Fitting a Small Helical Binder to the IIB Subunit of a Bacterial Sugar Transporter

The surface to be covered is a patch of loops and helix ends, mostly small and greasy: valines, prolines, a leucine and an alanine, edged with threonines and one lysine. It belongs to the PTS sugar transporter subunit IIB from Lactobacillales, part of a system that phosphorylates sugars as bacteria import them. The structures here, and every gain or loss in binding, are computed, not measured; they are plausible, but no more than predictions.

The target's sequence: MKKILVMCGTGIATSTVVANRIKEYLNKQGLGNNVSISHASISEKMSSLDDYDIILSTTVVPAGIKDKVISAVPLLTGVNAEQVYQEIAKRVKEQ

The binder is a minibinder of 83 residues. It starts as: SPEDAAARFALYERIYDAMLQALLRAVEFVRRRGRRDDERFRREAAAKLRQFERYKEFAKNMGDESVAEQFEELIDMYKEVVQ

The predicted pose of the binder on its target:
């Protein structure tokens, strides 16, 4: 079971949209039962990032955590989204 | 300086939502629009392309490659529709 976090700034609706799109994609790949997807504001989750296996953000992240976070902006726009979906699926399959 | 770096980041945070909204609206607009020879659209698109280039460069300067790539692709899409 992989734990996925989608973070947003003040626009909570963007993380909800992204979380739903990730779930839909993973369901189509037969991986929907292998994941738990949470979405929250960045301020709520900054101290608990280590609880998650995959972290995405629709907003600016501090430089100190940038290497831990995948940009979710392509999943929101639909532009160049496939490579991000494939990266998520790859990490879901990893042991 | 650290103060200068912090000020640049704070500026980027303040304009990020505007950049993201501009990106979202523009992608939606260009995907709906079929190719047309429309003089009004061409004039408006030229201004939009200049704005997208500025946003792309700002994102690059702040190290936000993902947002910069989004604007790069959007620029290409707009050029294709304007043709």
């Amino acid at each position: 079971m992989k734990k996925i976090l989608v973070m947003c700034g003040t626009g909570i609706a963007t993380s909800t949209v992204v979380a739903n799109r990730i779930k839909e994609y993973l369901n189509k790949q037969g991986l929907g039962n292998n994941v738990s997807i949470s979405h929250a504001s960045i301020s709520e989750k900054m101290s608990s990032l280590d609880d998650y296996d995959i972290i995405l953000s629709t907003t600016v992240v501090p430089a100190g955590i940038k290497d831990k976070v995948i940009s979710a902006v392509p999943l929101l726009t639909g532009v160049n989204a496939e490579q991000v979906y494939q990266e998520i699926a790859k990490r879901v399959k990893e042991q | 300086s650290p103060e200068d770096a912090a000020a640049r980041f704070a500026l980027y945070e303040r304009i990020y939502d505007a950049m993201l909204q501009a990106l979202l609206r523009a992608v939606e607009f260009v995907r709906r629009r079929g190719r047309r020879d429309d003089e009004r659209f061409r004039r408006e698109a030229a201004a939009k392309l200049r704005q997208f280039e500025r946003y792309k460069e700002f994102a690059k300067n702040m190290g936000d490659e993902s947002v910069a790539e989004q604007f790069e692709e959007l620029i290409d899409m707009y050029k294709e529709v304007v043709q």

The starting design lays its first and third helices on the target. On the first, Phe9, Tyr12, Glu13 and Tyr16 gather around the target's Val60, while Leu20, Leu23, Leu24 and Val27 run along Val73, Leu76, Thr77 and Val79. On the third, the side chain of Gln70 hydrogen-bonds to Thr77 and to the backbone of Val79. Each round below tries a swap, or a pair, on the working design, which changes only when a round improves on it.

What happens if the first helix gives up an acid, Asp17→Gln? Asp17 makes only loose contact with the target's Thr10. Predicted affinity decreases sharply, and the working design stays as it is. Yet Gln17 gains a modelled hydrogen bond to the target's Thr59, and the binder's Phe9 reaches Val61 and Pro62. The contacts don't explain the drop; the lost negative charge may be part of it.

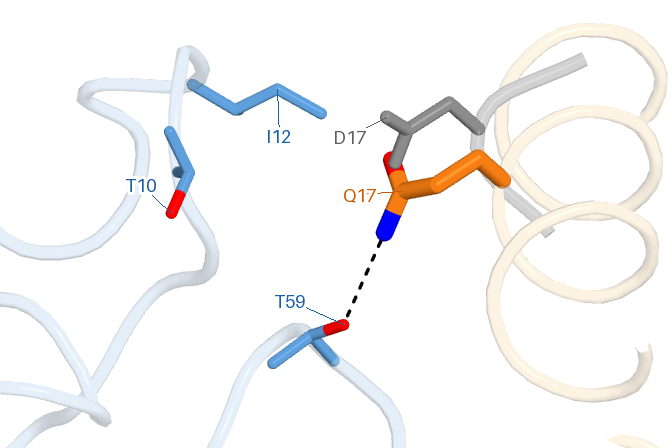
Close-up of Asp17→Gln, with the old side chain in gray, the new one in orange and the target's Thr10, Ile12 and Thr59 in blue. The close-ups each come from a single predicted structure, whose polar contacts are dashed; the text counts only contacts that most of the models share.

Does one more carbon help farther down the same helix, with Val27→Ile? Val27 rests against the target's Val79. The swap is not kept: predicted affinity decreases. Ile27 touches Thr77 and Val79 only lightly, and elsewhere the binder's Ser66 loses its hydrogen bond to the target's Ser71. The bulkier side chain probably fits less snugly here.

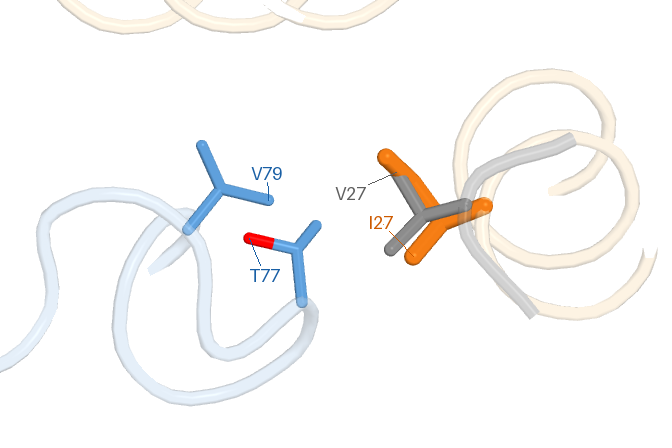
Close-up of Val27→Ile beside the target's Thr77 and Val79.

What about a longer side chain there and a greasy one on the third helix, Val27→Met + Gln70→Val? Val27 still touches the target's Val79, and Gln70 contacts Val73, Pro74, Thr77 and Val79 as well as making its hydrogen bonds. With both swaps, predicted affinity decreases sharply, so neither is carried forward. The model can't place this variant reliably, which leaves no new contacts to read. Valine can't replace glutamine's side-chain hydrogen bonds, a likely cost, but the pair can't be pulled apart.

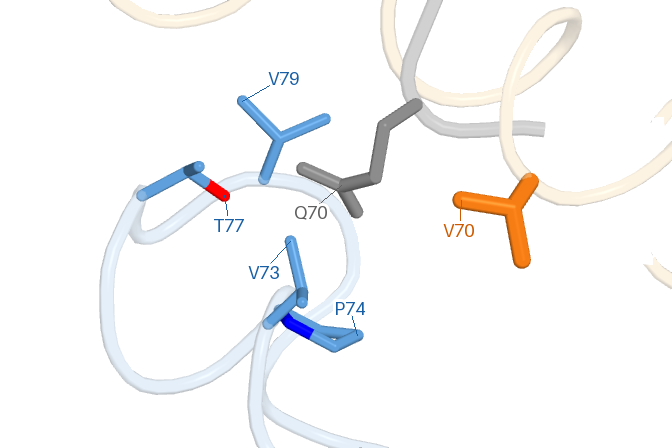
Close-up of Gln70→Val, laid onto the earlier design's pose, with the target's Val73, Pro74, Thr77 and Val79.

Can residues away from the contact surface matter, as in Asp37→Ser + Glu69→Asp? Asp37 sits in a loop and Glu69 on the third helix, and neither holds a lasting contact with the target. Predicted affinity increases, and both swaps join the working design. The new residues make no lasting contact either, so the interface doesn't say why, or which of the two deserves the credit.

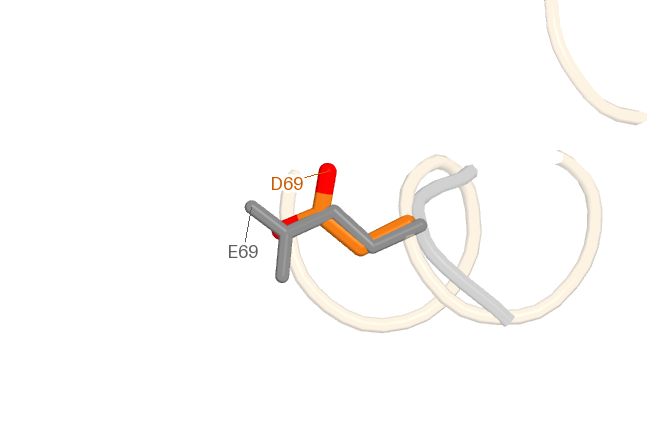
Close-up of Glu69→Asp, with no target residue near enough to be drawn.

Is the charge near the end of the third helix dispensable, Glu80→Gln? Glu80 has no lasting contact with the target. The answer is a sharp decrease in predicted affinity, and the glutamate stays. Gln80 makes no lasting contact itself; Phe9 gains the target's Val61 and Pro62, while Gln70 loses its packing against Thr77. That seems too little to account for the fall, though the missing negative charge may contribute.

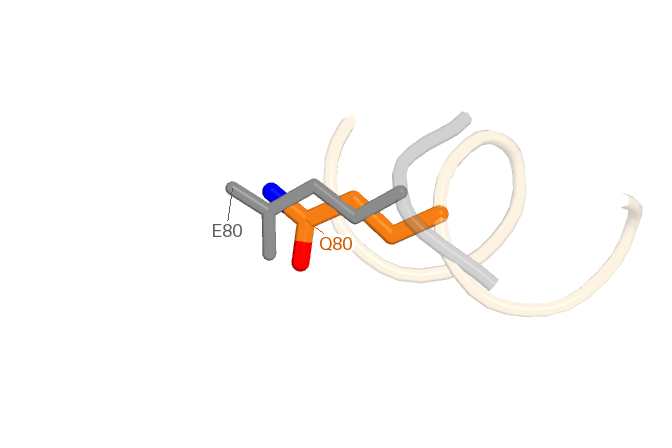
Close-up of Glu80→Gln, with no target residue near enough to be drawn.

What does reversing a charge do on the first helix, Glu13→Arg? Glu13 lies against the target's Val60. Predicted affinity increases greatly, and Arg13 enters the working design. The binder settles into a shifted pose. Arg13 itself only brushes Gly9, Ile42, Thr59 and Val60, but Phe9 now packs against Val61 and Pro62 too, and Tyr16 reaches Val73. Arginine's length may help it span this area, though the new pose may matter more than its own light contacts.

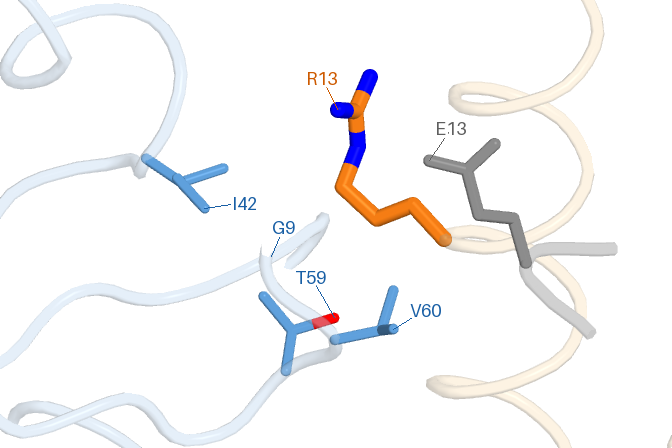
Close-up of Glu13→Arg with the target's Gly9, Ile42, Thr59 and Val60.

Would an aromatic ring serve better on the third helix, Gln70→Phe? In the shifted pose, Gln70 packs against the target's Val60 and Lys66, and its side chain hydrogen-bonds to the backbone of Val61. Predicted affinity decreases, and glutamine remains. Phe70 covers Val60, Val61 and Lys66, and the binder's Asp69 gains a salt bridge to Lys66, but Asp17 loses its hydrogen bond to Thr59. Phenylalanine's side chain can't form the hydrogen bond that glutamine makes, which probably costs more than the added packing returns.

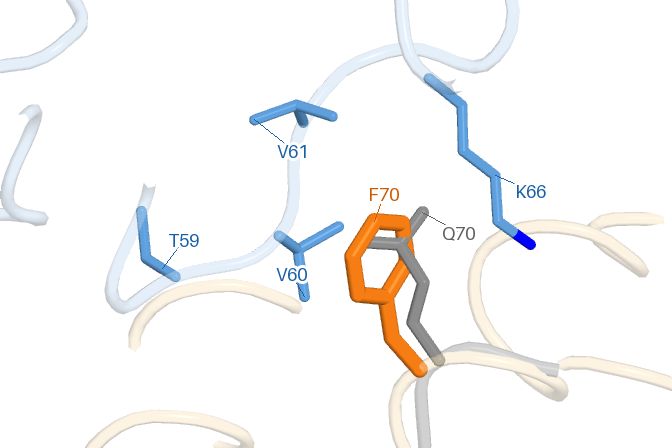
Close-up of Gln70→Phe with the target's Thr59, Val60, Val61 and Lys66.

Could a hydroxyl at one end and a charge at the other do better, Phe9→Tyr + Gln70→Glu? Phe9 packs on the target's Val60, Val61 and Pro62; Gln70 has the contacts just described. Together the swaps lower the predicted affinity, and neither is kept. Glu70 retains those contacts and adds a salt bridge to Lys66, while Tyr9 keeps only Pro62. The added hydroxyl may suit this greasy spot poorly, but the round doesn't separate the two swaps.

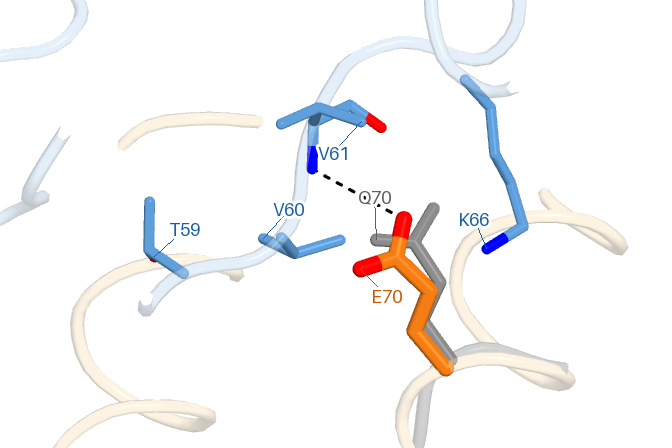
Close-up of Gln70→Glu with the target's Thr59, Val60, Val61 and Lys66.

Does position 9 need a ring at all, Phe9→Met? The phenylalanine covers the target's Val60, Val61 and Pro62. Predicted affinity holds about level, so the working design keeps Phe9. Met9 touches the same three residues, and Arg13 gains contact with Ile42. Both side chains are large and greasy, which is probably what counts here.

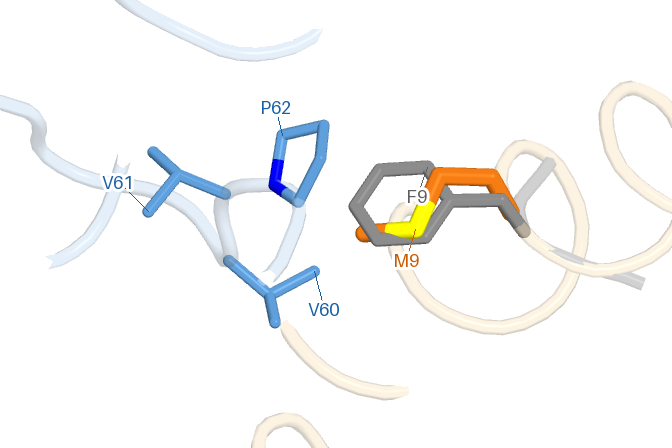
Close-up of Phe9→Met with the target's Val60, Val61 and Pro62.

How much bulk does the middle of the first helix need, Leu20→Val? Leu20 packs against the target's Val73 and Leu76. There is little change in predicted affinity, and leucine stays. Val20 keeps Val73 but gives up Leu76, while the binder's Glu73 gains a salt bridge to Lys66. The shorter side chain is still greasy, and the new salt bridge may offset some of the lost packing.

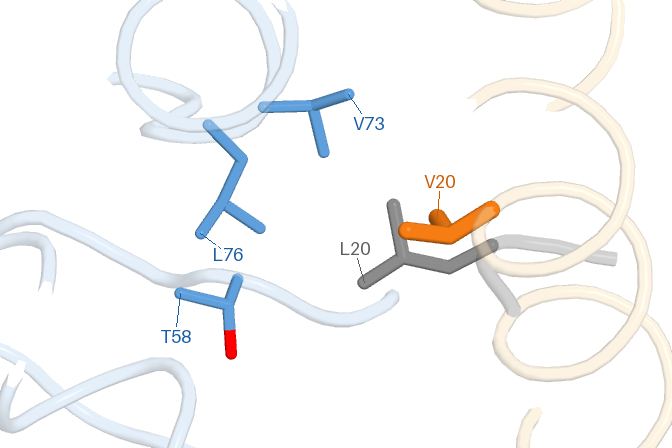
Close-up of Leu20→Val with the target's Thr58, Val73 and Leu76.

One turn along, is a more flexible side chain welcome, Leu23→Met? Leu23 packs on the target's Thr77. Predicted affinity decreases sharply, and the swap is dropped. Met23 touches both Val73 and Thr77, but the pose shifts: Tyr16 and Leu20 lose Val73, Asp17 loses its hydrogen bond to Thr59, and several of the starting design's contacts return. Methionine's different shape probably disturbs its neighbors more than its extra contact helps.

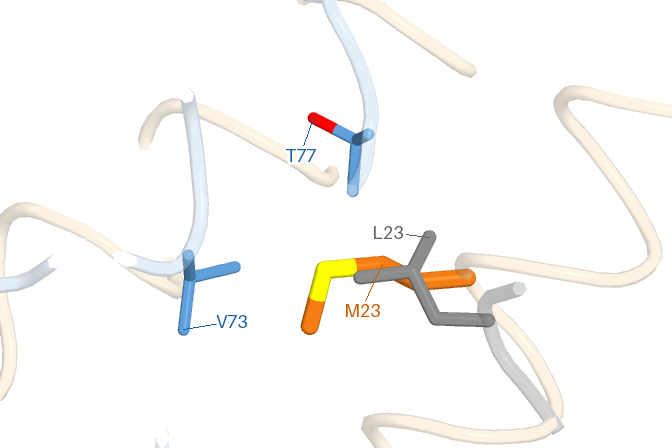
Close-up of Leu23→Met with the target's Val73 and Thr77.

Can the acid at position 17 be longer, Asp17→Glu? In the working design, Asp17 hydrogen-bonds to the target's Thr10, both side chain and backbone, and to Thr59. Predicted affinity stays about the same, and aspartate is retained. Glu17 keeps the bond to Thr59, loses those to Thr10 and packs on Gly9. The negative charge is preserved, which may be why the swap is tolerated.

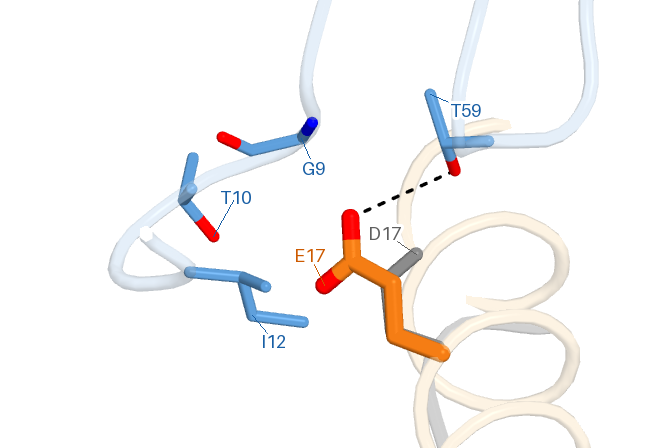
Close-up of Asp17→Glu with the target's Gly9, Thr10, Ile12 and Thr59.

What if both charges on this face go, Arg13→Gln + Asp17→Ala? Arg13 lightly touches the target's Gly9, Ile42, Thr59 and Val60, and Asp17 holds Thr10 and Thr59. Predicted affinity falls sharply, leaving the working design unchanged. Gln13 packs on Val60 alone, Ala17 has no lasting contact, and the pose shifts, costing Tyr16 its contact with Val73. Alanine can neither carry the charge nor make the side-chain hydrogen bonds, a likely part of the loss, but the swaps come as a pair.

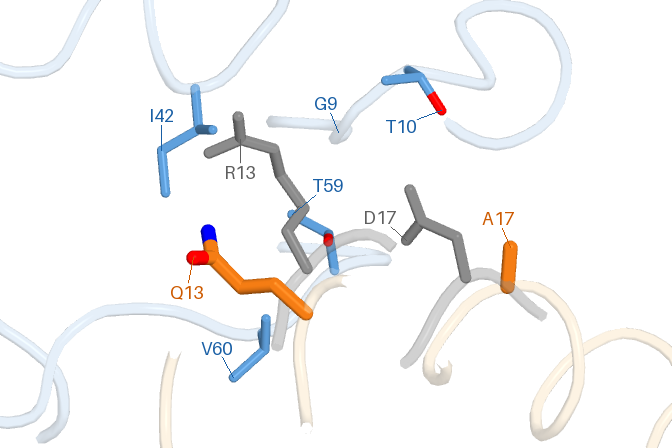
Close-up of Arg13→Gln + Asp17→Ala with the target's Gly9, Thr10, Ile42, Thr59 and Val60.

Would more grease and a bigger ring work, Arg13→Leu + Tyr16→Trp? Arg13 has the same light contacts, and Tyr16 packs on the target's Thr59, Val60 and Val73. Again there is a sharp decrease in predicted affinity, and neither swap is kept. Trp16 adds Thr58, with a hydrogen bond to its backbone, while Leu13 touches only Val60. The pose shifts, and Asp17 loses Thr59. Tryptophan's extra size may force part of that movement, but its share can't be told from leucine's.

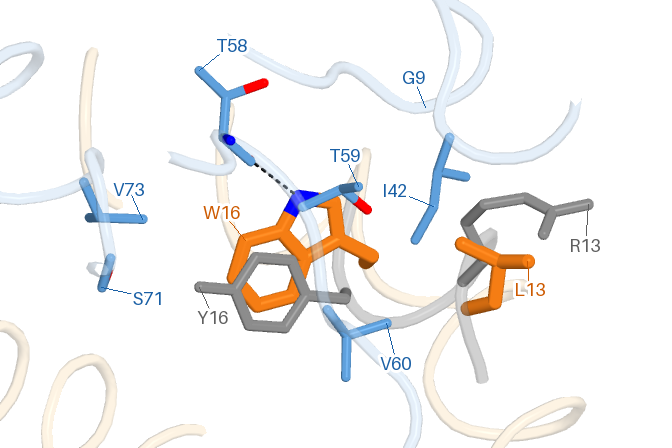
Close-up of Arg13→Leu + Tyr16→Trp with the target's Gly9, Ile42, Thr58, Thr59, Val60, Ser71 and Val73.

Near the end of the third helix, does a little extra grease matter, Val81→Ile? Val81 only grazes the target's Val79. Predicted affinity is essentially unchanged, and valine stays. Ile81 packs more firmly on Val79, but one added carbon at the rim probably brings little.

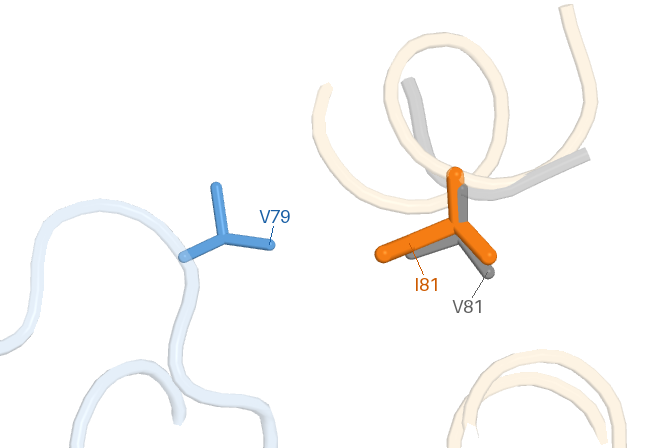
Close-up of Val81→Ile with the target's Val79.

What happens when two swaps already seen alone are joined, Leu20→Val + Gln70→Phe? Leu20 packs on the target's Val73 and Leu76, and Gln70 on Val60 and Lys66, with its hydrogen bond to the backbone of Val61. Predicted affinity decreases sharply, further than with either swap alone, and the working design stands. Val20 makes only light contact with Thr58, Val73 and Leu76; Phe70 packs on Val60, Val61 and Lys66, while the binder's Val67 loses Val60. Losing packing at one site and a hydrogen bond at the other may leave too little to compensate.

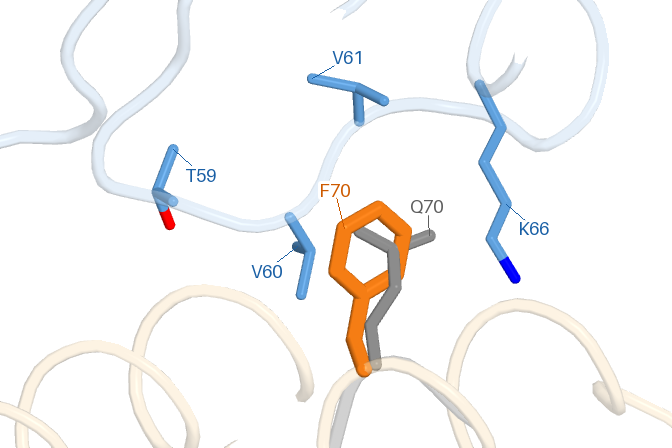
Close-up of Gln70→Phe, from the paired swap, with the target's Thr59, Val60, Val61 and Lys66.

The best design is therefore the start plus Glu13→Arg, Asp37→Ser and Glu69→Asp, with a predicted affinity far above the starting design's: SPEDAAARFALYRRIYDAMLQALLRAVEFVRRRGRRSDERFRREAAAKLRQFERYKEFAKNMGDESVADQFEELIDMYKEVVQ

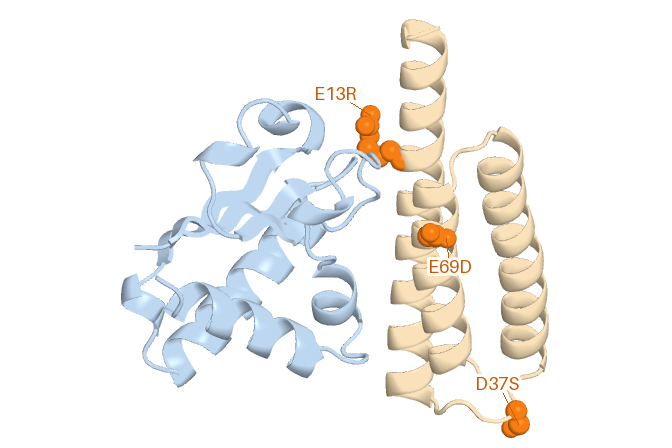
The whole final complex, target in pale blue and binder in pale orange, with the side chains that differ from the start as orange spheres.

The predictions favor a binder whose first helix carries a greasy stripe. Position 9 wants a large, greasy side chain against Val60, Val61 and Pro62; phenylalanine and methionine serve about equally. Position 20 accepts leucine or valine on its own, but position 23 favors leucine over methionine, and position 27 favors valine over isoleucine. Tyr16 links Thr59, Val60 and Val73, and enlarging it is a risk, though that was tried only alongside another swap. Position 17 favors an acid near Thr10 and Thr59, where aspartate and glutamate do equally well and glutamine does not. At position 13, arginine is strongly favored over glutamate; its losses to glutamine and leucine are less certain evidence, since both came in pairs. On the third helix, position 70 favors glutamine, which can both pack and hydrogen-bond, over phenylalanine. Glu80 is worth keeping even though its contacts don't show why. Avoid trading away acids without a test, and don't count on extra contacts alone: several swaps here gain them and are still predicted to bind less well.